Mutating a minibinder against a Corynebacterium DUF218 protein

The target is a DUF218 domain-containing protein from Corynebacterium, possibly just one domain of the full protein. Its binding site is built from helices and loops, and mixes arginines and tyrosines with a few aliphatic and acidic side chains.

Target sequence: MKPEAVVVLGAAQYDGRPSRILRARLEEALRVPAECPIVTVGGKLPGDRFTEAEVGKTYLDDALQQESGGGARRRPPRNVYAVTNGSDTRGSLEAVREAHPFRNVVIVTDPLHRLRTYLIARELGFSARVVGVKDFTYTPQQAAWWRYLAHEGGGMVVLAAGHVFSAETARKLRSFLHYIEGWFRPSRKLRHTQLRKKS

Starting minibinder, 88 residues: SEAARLFPSERDLEAFKARLRRAMEEARGDREAAEAAFERLKRRYGEERGLRFSEPVRNIFVQAALRPANPFEDDGAIDDIEDELVRQ

Predicted structure:
């Protein structure tokens, strides 16, 4: 099934310059094999000149222009749309939903954020596949990896607490747990652990 | 990382990164506090170690402190600061 859009979740930008996190997400979006539009989403802090979405769009437009000039690919220019509001994952996806009719989407974010992003997207009515940046620099051997995992865990608790009064929410959470089992299969973790034991 | 060359030891680099993180956490959401924290960091490390806490470094630190707490983005901002200090 072909997606209607690729959605790039916003991350920090510094006065028109994408952070390393935002840049990695933008680059991953270019690697998704699709012909559909790309949507960058994210607002700005009070007083900033640029939104995250605008910085992302500028980055992608420039990159796509360079590809058409030198690549083996012959494609019409992909449209990149900026949705210039959204201060967190939920708000960003709400903003995309309000601005565009796209519902079958690929969402690009960090690998450890995939889980919470998927759940929020489902709550909002998206048919979403969540793609994590493949050149993610942190591994389970680093404290930063575990700090991020703990942060996402806290967000999951808050999400679950907000749905305590709904049996439908319990079924959605169960479906979510089954979805994440593929990301944390023992075979993948076992392979990584075996490499650590030998080293 | 190449930032390790700017410090006498790995321990000193890690202490610097920990101080950046703590300063961002203490100033979270408060621009005046973030700018004051940046100036204290600039005095401490710029004067003693000759590190150039330029406008790009200030922008990264202040923007990171103003955003909602997110350990991955905070770690990323610290890495972006290290990269900028190395480039200078």
């Amino acid at each position: 099934m072909k997606p209607e859009a690729v959605v790039v979740l916003g991350a920090a930008q510094y006065d028109g310059r994408p952070s390393r996190i935002l840049r990695a997400r933008l680059e991953e979006a270019l690697r998704v094999p699709a012909e559909c539009p790309i949507v960058t989403v994210g607002g700005k802090l009070p007083g900033d000149r640029f939104t995250e979405a605008e910085v992302g769009k500028t980055y992608l437009d420039d990159a796509l222009q360079q590809e058409s000039g030198g690549g083996a690919r012959r494609r019409p220019p992909r449209n990149v749309y900026a949705v210039t509001n959204g201060s967190d994952t939920r708000g960003s996806l709400e903003a995309v939903r309000e601005a565009h009719p796209f519902r079958n989407v690929v969402i690009v974010t960090d690998p450890l954020h995939r889980l919470r992003t998927y759940l929020i997207a489902r709550e909002l009515g998206f048919s979403a596949r969540v793609v994590g940046v493949k050149d993610f620099t942190y591994t389970p051997q680093q404290a930063a990896w575990w700090r991020y995992l703990a942060h996402e865990g806290g967000g999951m608790v808050v999400l679950a607490a907000g749905h305590v009064f709904s049996a439908e929410t319990a079924r959605k959470l169960r479906s979510f747990l089954h979805y994440i089992e593929g990301w944390f299969r023992p075979s993948r973790k076992l392979r990584h652990t075996q490499l650590r034991k030998k080293s | 990382s190449e930032a390790a060359r700017l410090f006498p030891s790995e321990r000193d680099l890690e202490a610097f990164k920990a101080r950046l993180r703590r300063a961002m956490e203490e100033a979270r959401g408060d621009r005046e506090a973030a700018e004051a924290a940046f100036e204290r960091l600039k005095r401490r490390y710029g004067e003693e170690r000759g590190l150039r806490f330029s406008e790009p470094v200030r922008n990264i630190f202040v923007q990171a402190a103003l955003r909602p707490a997110n350990p991955f983005e905070d770690d990323g901002a610290i890495d972006d600061i290290e990269d900028e200090l190395v480039r200078q």

The binder docks mainly through its fourth and fifth helices and the loop between them. Each design mutates the best one so far, which I call the parent. All structures and all effects on binding are computed, not measured.

The first design changes R to Q at position 21, and the complex is likely no tighter or looser than the parent's. In the binder's second helix, R21 sits near the like charge of target R147, whereas glutamine makes no lasting contact. Removing that apparent repulsion gains nothing overall, so the parent stays.

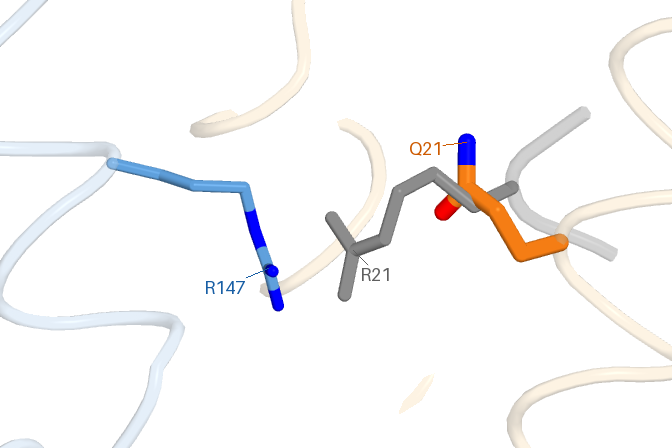
R to Q at position 21 beside target R147, with the old side chain gray, the new one orange and target residues blue. Only one of the repeated predictions is pictured each time, with dashes for its possible hydrogen bonds; the text goes by what most predictions agree on, which may be fewer bonds.

Next, R to K at position 67 is predicted to leave affinity about as it is. This loop arginine forms a salt bridge with target E52 and rests against target A12 and L45. Lysine gives up A12 but keeps the other two, which seems to be enough. The mutation is not taken forward.

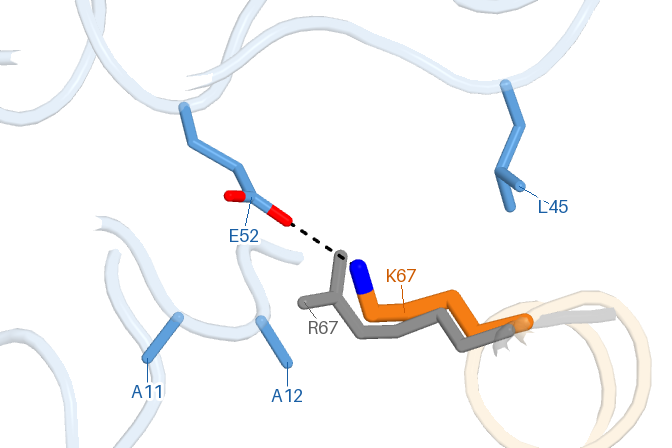
R to K at position 67, with target A11, A12, L45 and E52.

With I to W at position 60, modelled binding is greatly diminished. The isoleucine, in the fourth helix, lies against target Y14. The tryptophan design cannot be placed reliably on the target, so I can only suggest that the indole is too bulky here. Isoleucine stays.

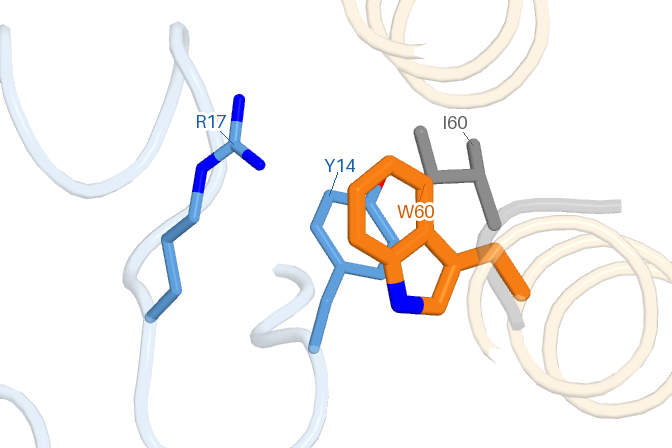
I to W at position 60, with target Y14 and R17.

Changing G to L at position 76 makes for a worse predicted binder. This fifth-helix glycine only grazes target R20, I21 and Y138. Leucine packs against I21 and Y138, but binder Q63 loses its hydrogen bond to target D48, and binder P71 trades target H151 for R185. The large side chain may fit only by disturbing the rest of the interface, and it is dropped.

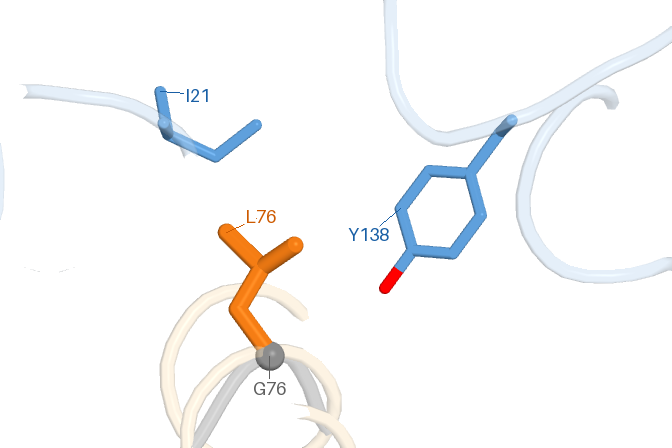
G to L at position 76, with target I21 and Y138 and the old binder overlaid on the new pose.

The complex carrying D to Q at position 80 is likely far looser than the parent's. From the fifth helix, the aspartate packs against target Y14 and R20, hydrogen-bonds to Y14 and the R20 backbone, and pairs with the R20 charge. Glutamine retains only the Y14 packing and the backbone bond. This network probably needs a short, charged side chain, and D80 is kept.

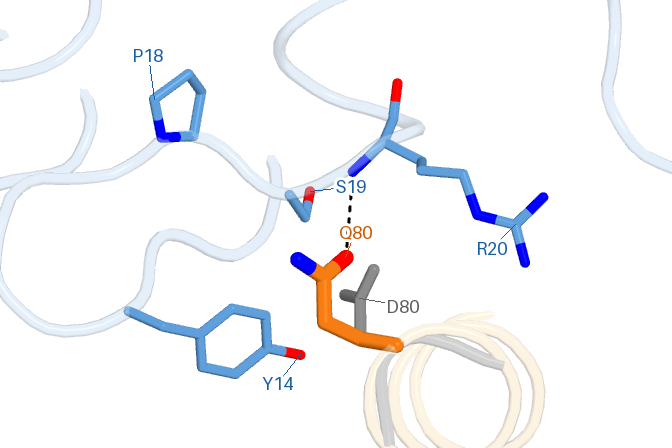
D to Q at position 80, with target Y14, P18, S19 and R20 and the old binder overlaid on the new pose.

Together, R to K at position 21 and L to I at position 66 weaken predicted affinity. Lysine still holds a positive charge near target R147, while the isoleucine, in the fourth helix, settles against target L45, which leucine hardly reached. Binder P71 also comes off target H151. This design alone cannot apportion the loss, and neither mutation is kept.

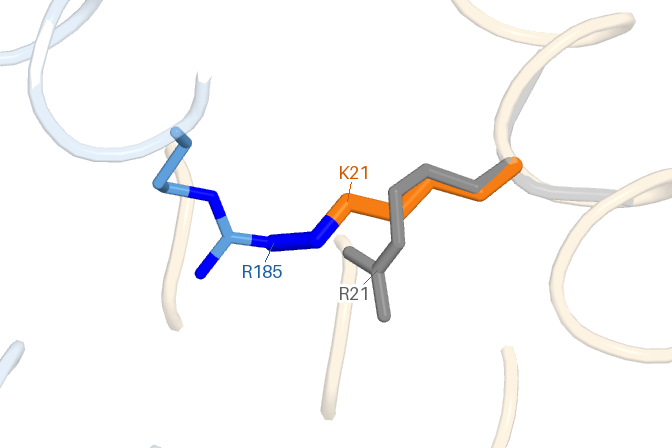
R to K at position 21 in the double mutant, with target R185 and the old binder overlaid on the new pose.

With R to K at position 21 alone, computed binding is again diminished, so lysine can do harm without the mutation at 66. The pose shifts, binder P71 leaves target H151, and binder D80 loses its salt bridge to target R20. Arginine and lysine both put a charge near target R147, so that contact doesn't explain the difference. The parent is unchanged.

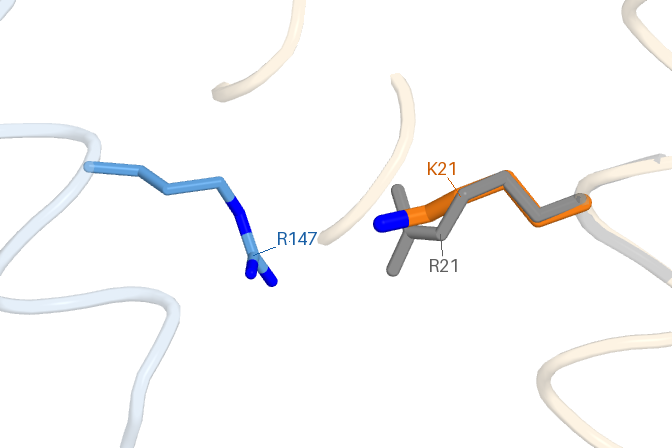
R to K at position 21, with target R147 and the old binder overlaid on the new pose.

Changing A to G at position 69 is expected to make the binder bind better. Neither residue at this loop position touches the target steadily, and the contacts offer no explanation: binder P71 actually loses target H151, and binder D80 loses its packing and salt bridge with target R20. Perhaps glycine lets the loop adopt a more comfortable backbone conformation. This design becomes the parent.

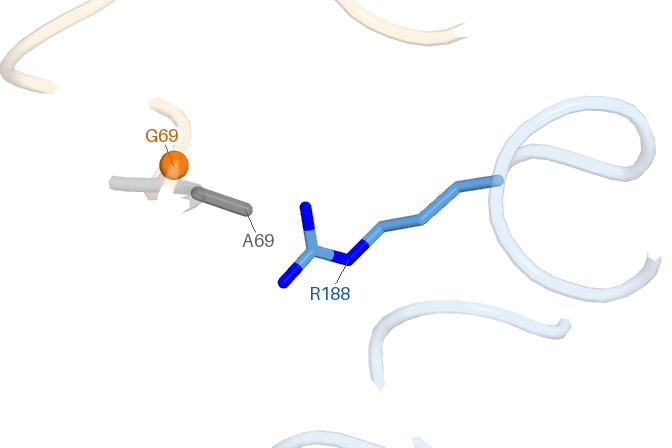
A to G at position 69, with target R188 and the old binder overlaid on the new pose.

Adding G to A at position 76 likely tightens the complex. In this parent the glycine makes a backbone hydrogen bond to target Y138; alanine instead sets its methyl against target I21, and binder D80 recovers its packing and salt bridge with target R20. Leucine also reached I21 but fared worse, albeit in the earlier parent, so I infer that there is room for only a small group. Alanine is carried forward.

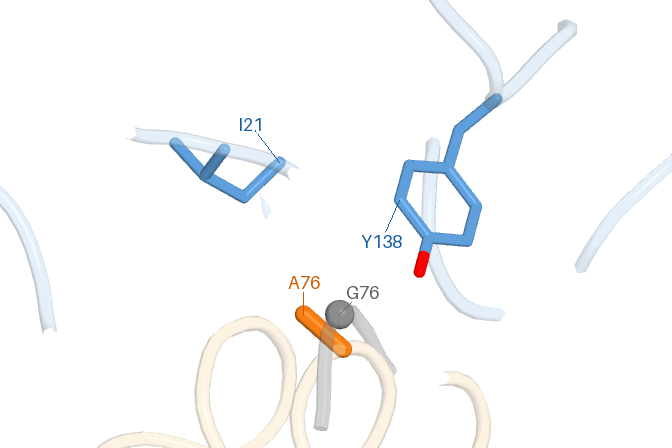
G to A at position 76, with target I21 and Y138.

The pair E to F at position 26 and Q to E at position 63 improves predicted affinity. Position 26, in the second helix, has no stable target contact before or after. At 63, in the fourth helix, glutamate keeps the packing against target Y14 and adds L45, but replaces a hydrogen bond to target D48 with a close approach of like charges. Binder D75 also gains packing against target R147. Better packing may outweigh the repulsion, though neither mutation can be credited alone. Both enter the parent.

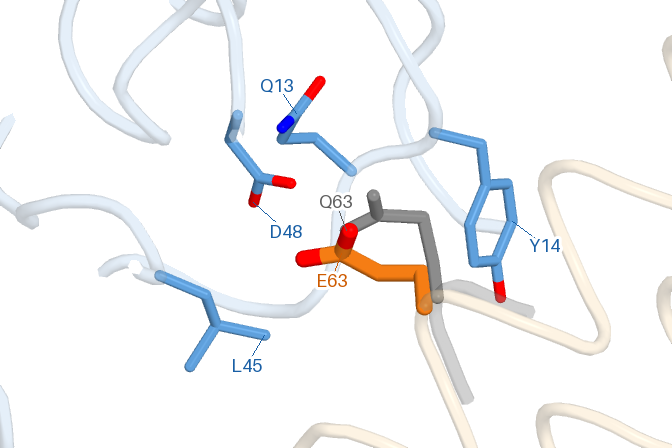
Q to E at position 63, with target Q13, Y14, L45 and D48.

In the presence of R to E at position 11, modelled binding appears unaffected. Neither side chain engages the target from this part of the second helix, which is probably why a charge reversal is tolerated. The parent keeps arginine.

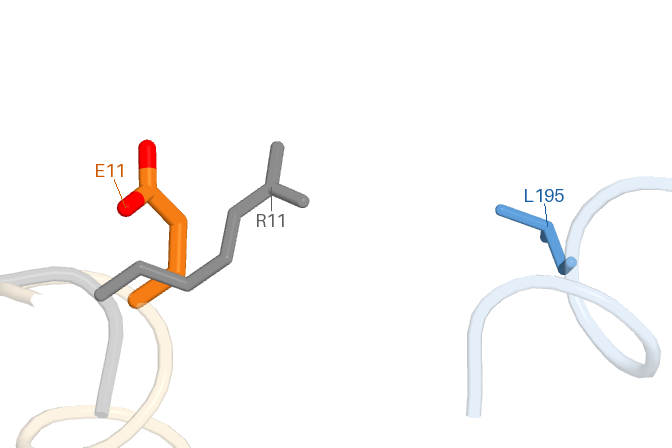
R to E at position 11, with target L195.

Changing Y to R at position 45 gives a poorer predicted binder. This third-helix position makes no consistent target contact either way, and binder D79 even gains a backbone hydrogen bond to target R20, so the interface doesn't account for the loss. The tyrosine may support the binder's own fold, and it stays.

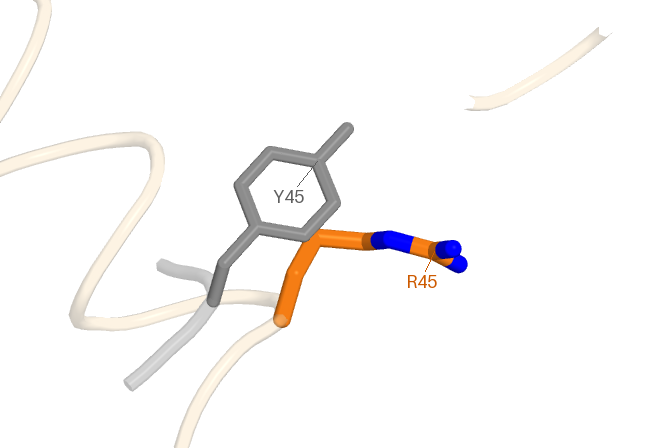
Y to R at position 45, with no target residue near enough to draw.

The complex with I to Y at position 60 and E to Q at position 84 is likely much looser. Tyrosine still lies against target Y14, but neutralizing 84, in the fifth helix, removes a salt bridge to target R17. The pose shifts, and despite some new contacts, binder E63 leaves target Y14 and binder R31 lets go of target P46 and D48. An oversized ring at 60 would echo the tryptophan result, but the lost charge could matter too. Both mutations are discarded.

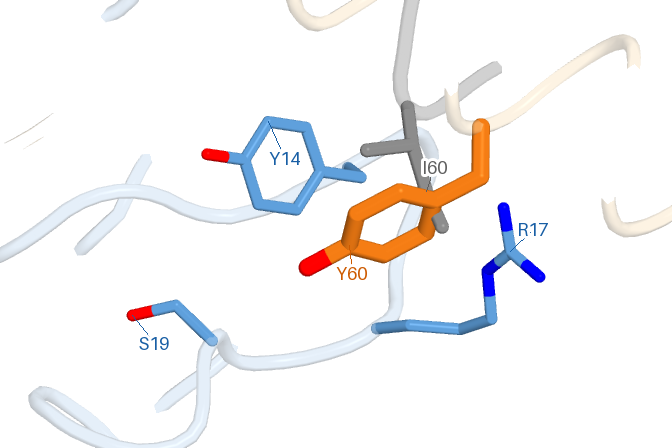
I to Y at position 60, with target Y14, R17 and S19.

D to M at position 80 sharply weakens predicted affinity. Methionine lies along target Y14, R17, P18 and S19 but makes neither the aspartate's hydrogen bonds nor its salt bridge. The binder moves, picking up target D15 while its R31 loses target P46 and D48 and its R67 loses target A12. Nonpolar contact seems a poor substitute for the carboxylate, and the parent stands.

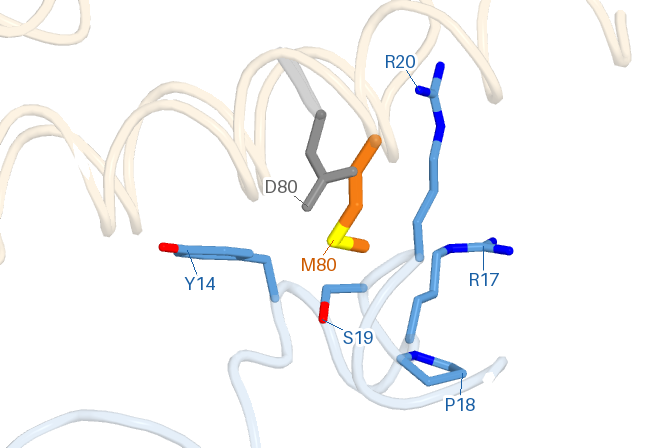
D to M at position 80, with target Y14, R17, P18, S19 and R20.

With R to T at position 31, the binder is expected to bind much as before. The arginine reaches from the third helix to hydrogen-bond with the backbone of target P46 and form a salt bridge with target D48; threonine does neither. Those bonds may be worth little, or a new contact between binder R22 and target L190 may compensate. The mutation is not adopted.

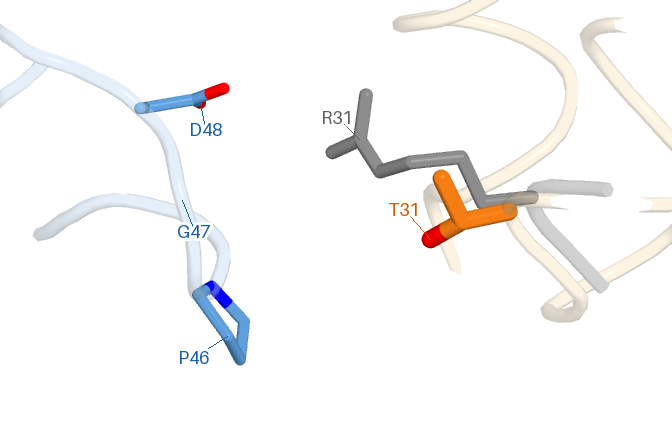
R to T at position 31, with target P46, G47 and D48.

The best design therefore carries E to F at position 26, Q to E at position 63, A to G at position 69 and G to A at position 76. It is predicted to bind far better than the starting design, and its interface is modelled with confidence.

Final sequence: SEAARLFPSERDLEAFKARLRRAMEFARGDREAAEAAFERLKRRYGEERGLRFSEPVRNIFVEAALRPGNPFEDDAAIDDIEDELVRQ

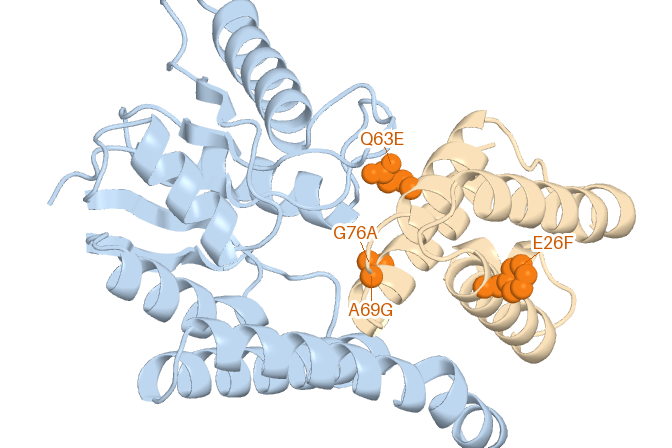
The final complex, with the target pale blue, the binder pale orange and the side chains that differ from the start as orange spheres.

Against this target, the predictions favor an acidic face on the binder's fifth helix: D75 meets target R147, D79, D80 and D83 gather around target R20, and E84 meets target R17. Of these, only D80 is tested alone, and both replacements fare far worse. Its salt bridge disappears without penalty in some other designs, so its hydrogen bond to target Y14 may be the more important feature. Binder F72, never mutated, supplies an aromatic ring against target I21, Y138 and Y148.

Around that core, the models favor isoleucine at binder position 60 against target Y14, a positive charge at 67 for target E52, glycine in the loop at 69 and a small alanine at 76 against target I21. Binder F26 and E63 are supported only as a pair, and positions 11 and 31 tolerate the changes tried. The predictions argue against large aromatics at 60, leucine at 76, lysine at 21, arginine at 45 and giving up the aspartate at 80.